Target, a response regulator from Chloroflexota (possibly a single domain of it): MSNDSQAGRKRILIVDDSEDMRDLLAQILEEAEEYELLFAENGAQALHVSTSNQPDLILMDMSLPGMSGWDVVAQMRKMPEFLFTPIIAVTAHVSPEDQDRALAIGCNTHLGKPFDVVVVLDTIAELLEANTR

Starting binder, a 119-residue nanobody numbered sequentially along its chain: QVQLVESGGGLVQAGGTLKLSCAASGSISTFLWLAWYRQAPGKQRELVASILKKGYTEYADSVKGRFTISKDNAENTLYLRMNSLKPEDTAVYYCKAFRRRRGKPYEYWGQGTQVTVSS

This is the structural model for those sequences.
């Protein structure tokens, strides 16, 4: 007798300009949870993929070249369809000022590199659970 | 239940090399993620290096190019080779392992090994 998932399959967008980082995050998410994964390499692609696919959660590298993750989040939060979408800021430097800035621009929380897999998975699960109610 | 035991710590002069071992009481090939943490006196514990089941590695910026994480599934041991050691690398080093079993998460910590780097 199988127990079906209450949440269904969730879509997670991974935005990072590093192929190695996208592959690392994909391996973490694919092996631990059954998510549908979407990818973007830059801010413009992040906006395009988001509007086309409506992800349930976004992992946003804030240090993107060109259109930064900061710019992408700010733009998304002006769009009704992304007003409440969980966005996790991914940063190499986690200063109190950067944390405050991430929250102010509309990120729900932040994760610093290098990743603790347990923290990554718990953070994603908590945000997805809170948003689907 | 898996037990993790670190060894290989000690006193070393700056510029020196150490190799830490973390021996597991069971198979490490089933873990999604294995890692080394360190905690210096009065500091928060920090992730130093990690390795995923399929071999992807990640390092803290402070140790990139100097430290190498590796594992030996046959010996059920995680390693950290530390080159060009600096006094700021002085800390207790811990190994950590993570896996899922029947959908449930399990994490395991070692008790730590002291590394002291003198100037």
């Amino acid at each position: 007798m199988s127990n079906d998932s209450q949440a269904g399959r969730k879509r997670i967008l991974i935005v990072d300009d590093s192929e190695d980082m996208r592959d690392l995050l994909a391996q973490i998410l694919e092996e631990a949870e059954e998510y549908e994964l979407l990818f973007a390499e830059n801010g413009a692609q992040a906006l395009h993929v988001s509007t086309s696919n409506q992800p349930d959660l976004i992992l946003m590298d804030m240090s993107l070249p060109g259109m930064s993750g900061w710019d992408v989040v700010a733009q998304m939060r002006k769009m009704p369809e992304f007003l409440f979408t969980p966005i996790i800021a991914v940063t190499a430097h986690v200063s109190p000022e950067d944390q405050d800035r991430a929250l102010a621009i509309g990120c729900n929380t932040h994760l610093g590199k290098p990743f603790d897999v347990v923290v990554v998975l718990d953070t994603i699960a908590e945000l997805l659970e809170a948003n689907t109610r | 239940q898996v037990q993790l035991v670190e060894s290989g710590g000690g006193l070393v002069q700056a510029g020196g090399t150490l190799k830490l071992s973390c021996a597991a009481s069971g198979s490490i090939s089933t873990f999604l993620w294995l890692a080394w943490y360190r905690q210096a006196p009065g500091k928060q514990r920090e992730l130093v290096a990690s390795i995923l089941k399929k071999g992807y590695t990640e390092y803290a910026d402070s140790v990139k190019g100097r430290f190498t994480i590796s594992k030996d599934n046959a010996e059920n041991t995680l390693y950290l080779r530390m080159n060009s050691l600096k006094p700021e690398d002085t800390a207790v080093y811990y190994c950590k392992a993570f896996r899922r079993r029947r959908g449930k998460p399990y994490e395991y910590w070692g008790q730590g090994t002291q590394v002291t780097v003198s100037s």

The site on the target combines a helical surface, including L24, Q27, I28 and E31, with a loop carrying P114, F115 and D116. That loop leads into a helix bearing the hydrophobic V117, V118 and L121. The nanobody meets this surface with all three CDR loops and part of its framework, where Y37 hydrogen-bonds to the target's D116. Every structure and outcome here is computed, and nothing has been measured.

## Variant 1: position 100

Taken alone, swapping R to N at position 100, in CDR3, is predicted to loosen binding relative to the starting design. The binder's R100 forms a salt bridge with the target's E33, while the shorter, neutral asparagine only grazes A32. Losing that charge pair probably explains the drop.

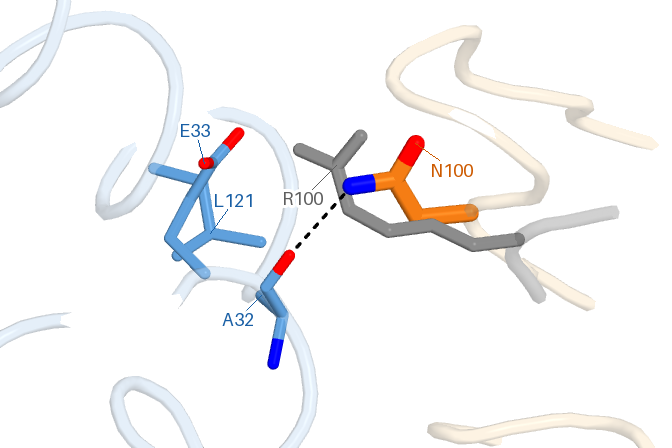
R to N at position 100 near the target's A32, E33 and L121, with the old side chain gray, the new one orange and target residues blue. Here and below, any dashes link polar atoms that lie close in one sampled model; a bond that most other predictions lack is treated as absent in the text.

## Variant 2: positions 33, 56 and 107

This variant swaps W to H at position 33, Y to R at position 56 and E to V at position 107. Its predicted binding falls far below that of the running best, still the starting design. The original residues, one in each CDR, touch the target's D116 and V117, D23 and Q27, and V118, respectively. The variant has no reliable docked structure, and no single swap can be blamed.

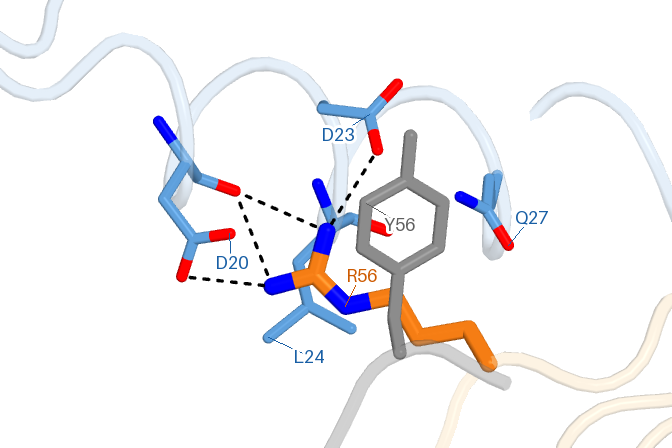
Y to R at position 56, with the target's D20, D23, L24 and Q27.

## Variant 3: position 32

With L to F at position 32, in CDR1, the binder is predicted to hold more tightly than the running best. Leucine lies against the target's E31, while phenylalanine also reaches I28 and V117. The larger ring plausibly helps by joining hydrophobic patches on two helices. Elsewhere, the binder's L47 gains contact with D116 and its L52 leaves I28. F32 is carried forward.

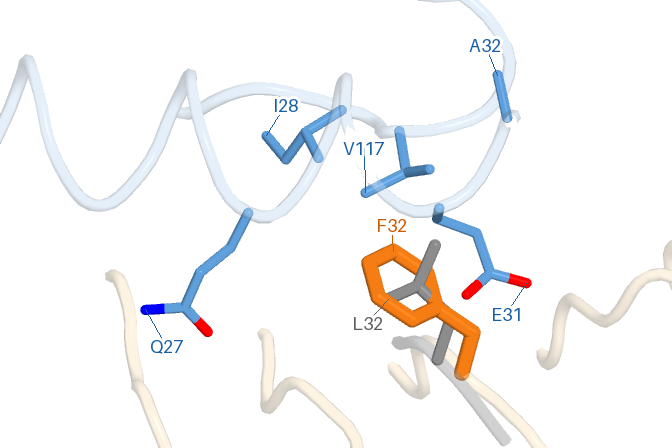
L to F at position 32, with the target's Q27, I28, E31, A32 and V117.

## Variant 4: position 53

Swapping K to R at position 53, in CDR2, seemingly leaves predicted affinity about the same. Neither side chain keeps a steady contact with the target, and the positive charge is conserved. The binder's Y56 picks up a contact with D23, to no evident benefit, and K53 stays.

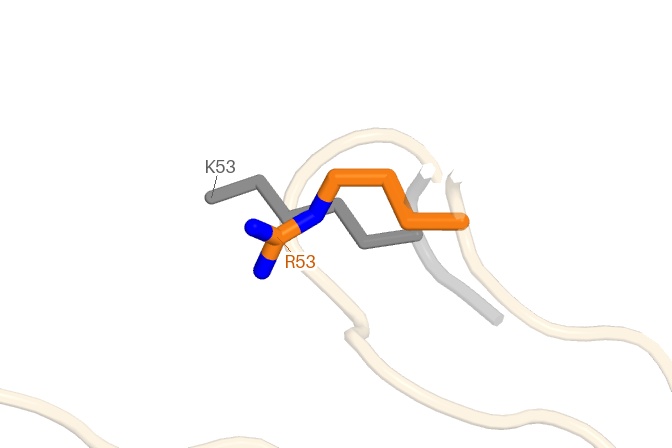
K to R at position 53, with no target residue close enough to draw.

## Variant 5: positions 52, 58 and 59

Together, L to R at position 52, E to D at position 58 and Y to N at position 59 give far weaker predicted binding than the running best. In CDR2, L52 rests against the target's L24 and Q27, and Y59 brushes P114. E58 touches L24 and P114 and hydrogen-bonds to the F115 backbone. Adding charge beside L24 or shortening E58 could each hurt, but the variant has no dependable pose to inspect.

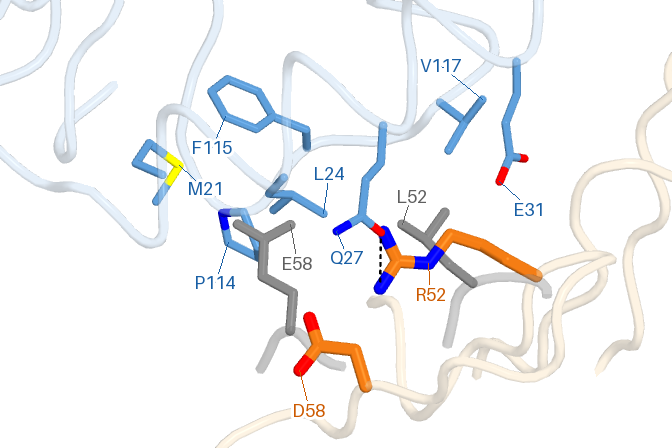
L to R at position 52 and E to D at position 58, with target residues including L24, Q27, P114 and F115.

## Variant 6: position 98

With F to Y at position 98, in CDR3, predicted binding roughly parallels the running best. Both rings cover the target's V117, V118 and L121, so the added hydroxyl appears tolerated without contributing much. F98 stays.

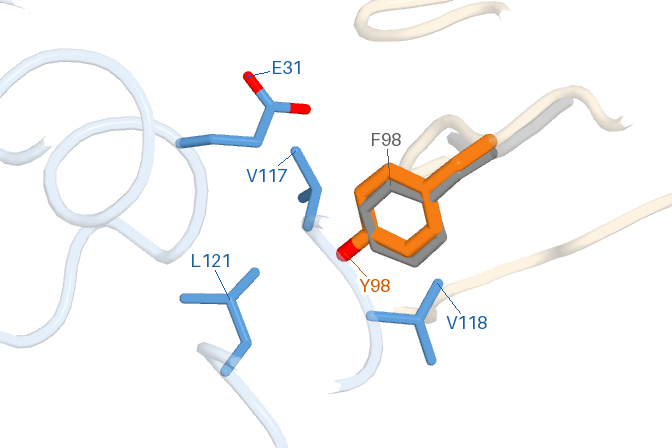
F to Y at position 98, with the target's E31, V117, V118 and L121.

## Variant 7: position 33

Swapping W to Q at position 33, in CDR1, gives a binder predicted to be looser than the running best. Tryptophan lies against the target's D116 and V117. Glutamine keeps the V117 contact and hydrogen-bonds to the backbone of F115 and V117. Meanwhile, the binder's Y56 gains D23, its F98 loses L121, and its E107 sits near the like-charged D116. In this setting, the new bonds apparently do not make up for the lost ring.

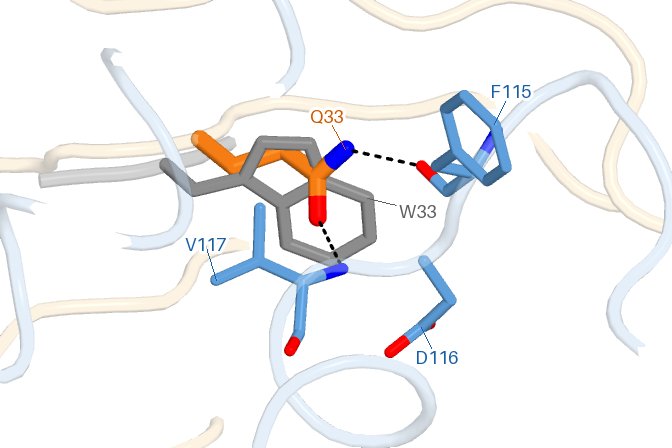
W to Q at position 33, with the target's F115, D116 and V117.

## Variant 8: positions 33, 54 and 98

Here the swaps are W to Y at position 33, K to G at position 54 and F to Y at position 98. Predicted affinity is far lower than that of the running best, and no trustworthy pose emerges. Y98 is tolerated alone, so suspicion falls on the others or on the combination. W33 has close contacts with the target's D116 and V117 to lose. K54 only skims Q27, though glycine could make its loop floppier.

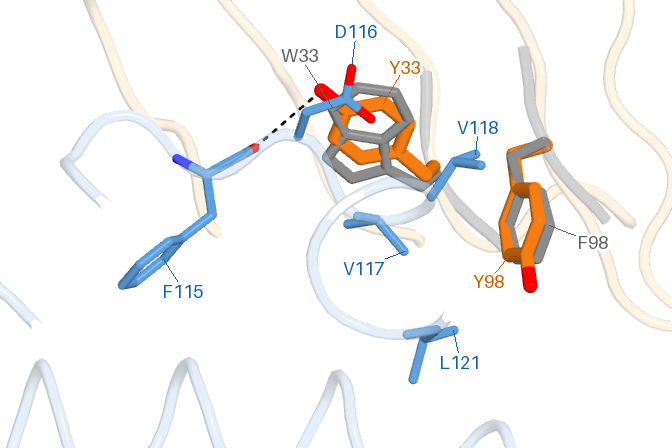
F to Y at position 98 and W to Y at position 33, with the target's F115, D116, V117, V118 and L121.

## Variant 9: position 33

By itself, W to I at position 33 is expected to bind far less tightly than the running best. The model cannot place this variant with confidence. Isoleucine has neither tryptophan's broad face for the target's D116 and V117 nor a hydrogen-bonding group, which suggests that hydrophobicity is not enough here.

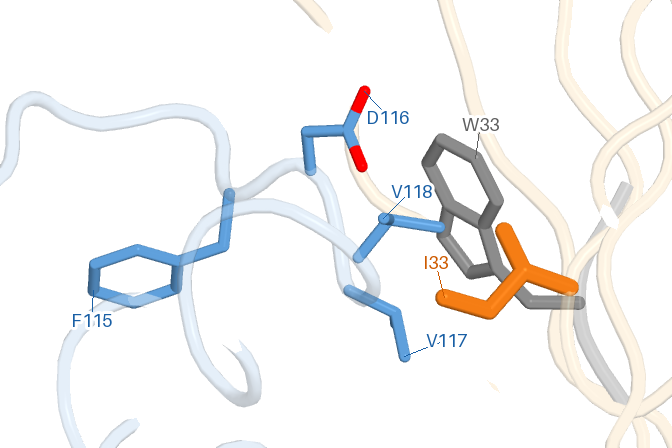
W to I at position 33, laid onto the earlier design's pose, with the target's F115, D116, V117 and V118.

## Variant 10: position 33

With W to R at position 33, computed binding underperforms the running best by a wide margin, again without a reliable pose. Arginine might seem a natural partner for the target's D116, but the binder's K96 already supplies a salt bridge there. A long, charged side chain may fit poorly beside V117.

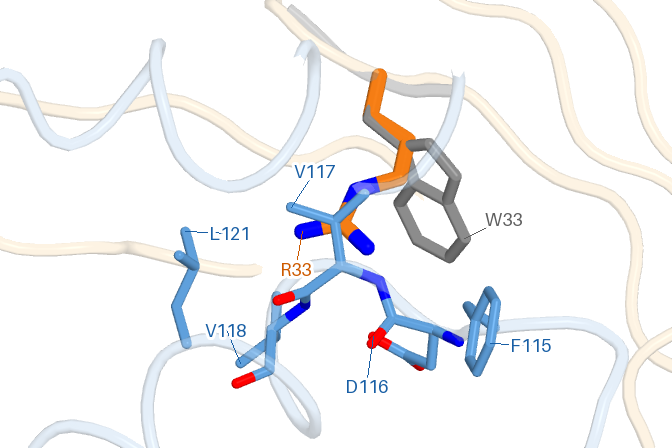
W to R at position 33, laid onto the earlier design's pose, with the target's F115, D116, V117, V118 and L121.

## Variant 11: position 56

Swapping Y to S at position 56, in CDR2, makes for a predicted tighter binder. In the running best, tyrosine touches the target's L24 and hydrogen-bonds to the D20 backbone. Serine gives up both and hydrogen-bonds to Q27. A small polar group may simply suit this spot better than a bulky ring. S56 joins F32 in the running best.

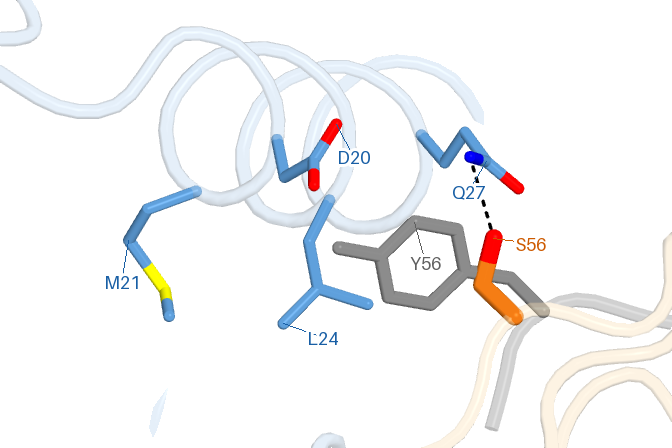
Y to S at position 56, with the target's D20, M21, L24 and Q27.

## Variant 12: position 98

Now alongside S56, F to Y at position 98 gives about the same predicted affinity as the running best. Either ring again lies across the target's V117, V118 and L121, suggesting that the shared aromatic shape is what counts. F98 is retained.

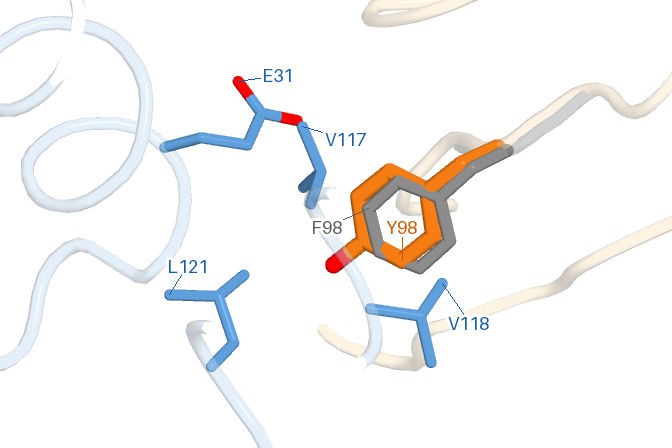
F to Y at position 98, beside the target's E31, V117, V118 and L121.

## Variant 13: positions 33, 56 and 102

Combining W to Y at position 33, S to G at position 56 and R to G at position 102 is predicted to weaken binding greatly. Y33 keeps the target's V117 and bonds to the F115 backbone, but loses tryptophan's contact with D116. G56 forfeits the Q27 hydrogen bond and merely brushes L24, and the binder's E107 leaves V118. Position 102, in CDR3, has no steady contact either way. The damage cannot be assigned to one swap.

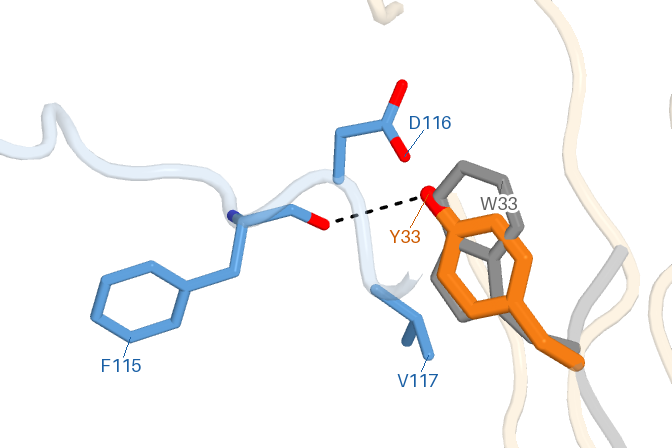
W to Y at position 33, with the target's F115, D116 and V117.

## Variant 14: position 100

With R to H at position 100, modelled binding roughly matches the running best. By now R100 has lost its salt bridge and only grazes the target's E31, A32 and L121, so replacing it may cost little. Histidine rests against E31 and hydrogen-bonds to it, yet brings no clear gain. R100 stays.

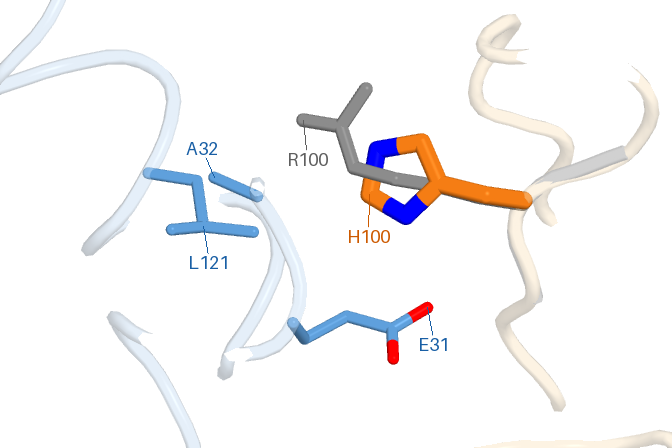
R to H at position 100, with the target's E31, A32 and L121.

## Variant 15: position 98

Swapping F to M at position 98 leaves a binder predicted to be far looser than the running best. Of the target's V117, V118 and L121, methionine holds only V118. The binder's F32 also loses Q27 and I28, and its E107 loses V118. A flat, rigid ring at position 98 seems to support the neighboring contacts in a way this flexible chain cannot.

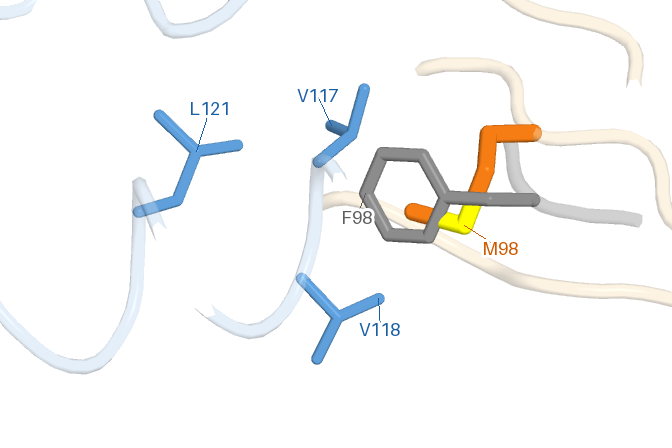
F to M at position 98, with the target's V117, V118 and L121.

## Variant 16: positions 33, 98 and 100

This variant swaps W to Q at position 33, F to Y at position 98 and R to K at position 100. Its predicted affinity is higher than that of the running best. Q33 trades tryptophan's contact with the target's D116 for hydrogen bonds to the backbone of F115 and V117. Y98 keeps V117 and V118 and exchanges L121 for E31. K100 bonds to the E31 backbone, where arginine made only glancing contact. The gain comes despite the binder's E107 approaching the like-charged D116.

Earlier, Q33 alone lowered predicted binding and Y98 alone changed little, while K100 is untested by itself. The benefit may depend on the combination, or on S56 now being present. All three swaps are carried forward.

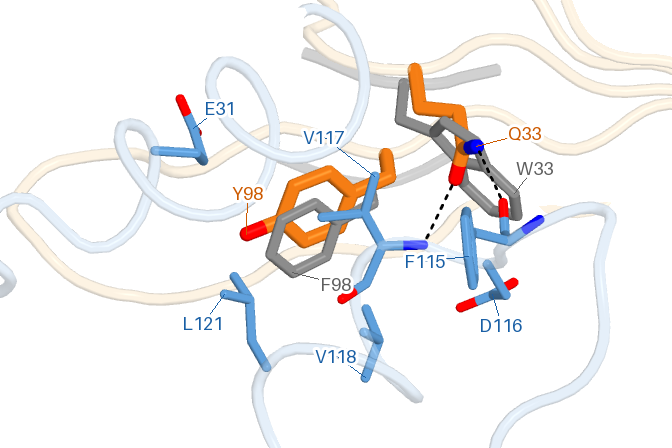
F to Y at position 98 and W to Q at position 33, with the target's E31, F115, D116, V117, V118 and L121.

## Variant 17: position 98

On its own, Y to E at position 98 is expected to bind far less tightly than the running best. Glutamate loses the ring's contacts with the target's E31, V117 and V118 and puts a negative charge near D116, both likely costs. The binder's F32 slips from Q27 and I28 to V118, which its P105 also reaches. E107 moves away from D116, but that does not rescue the variant.

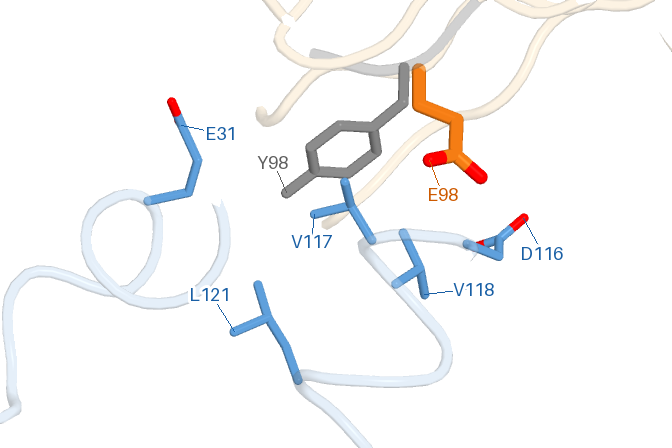
Y to E at position 98, with the target's E31, D116, V117, V118 and L121.

## What this target wants

The overall best is variant 16, carrying F32, Q33, S56, Y98 and K100. It has a confidently modelled interface and is predicted to bind far better than the starting design.

Its sequence: QVQLVESGGGLVQAGGTLKLSCAASGSISTFFQLAWYRQAPGKQRELVASILKKGSTEYADSVKGRFTISKDNAENTLYLRMNSLKPEDTAVYYCKAYRKRRGKPYEYWGQGTQVTVSS

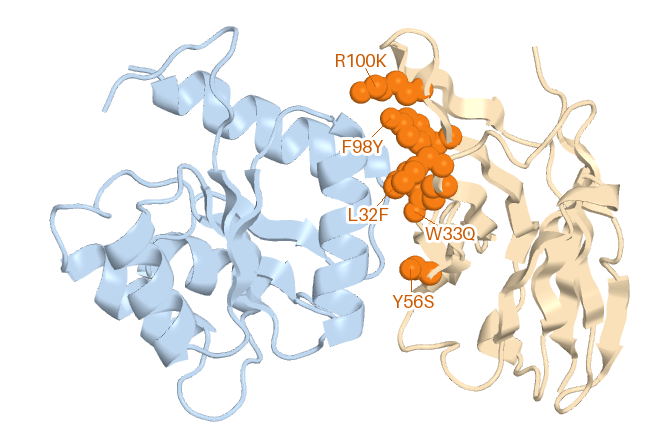
The whole final complex, with the target pale blue, the binder pale orange and side chains that differ from the start as orange spheres.

The predictions favor aromatic rings at two binder positions: phenylalanine at 32, spanning the target's I28 and V117, and phenylalanine or tyrosine at 98, covering V117 and V118. At 56 they prefer a small serine bonded to Q27. Position 33 is selective, taking tryptophan, or glutamine bonded to the target's backbone when accompanied by S56, Y98 and K100. Position 100 accommodates arginine, histidine or, in that combination, lysine near the target's E31.

Beneath these choices, the binder's Y37 and K96 hold D116, while L47, E58 and A60 meet the loop around P114. None of these is tested alone, but their contacts persist from the starting design to the best.

The predictions argue against methionine or glutamate at 98, isoleucine or arginine at 33, and asparagine at 100 where it costs a salt bridge. Tyrosine at 33 and the joint changes at 52, 58 and 59 also warrant caution, though they appear only in combinations.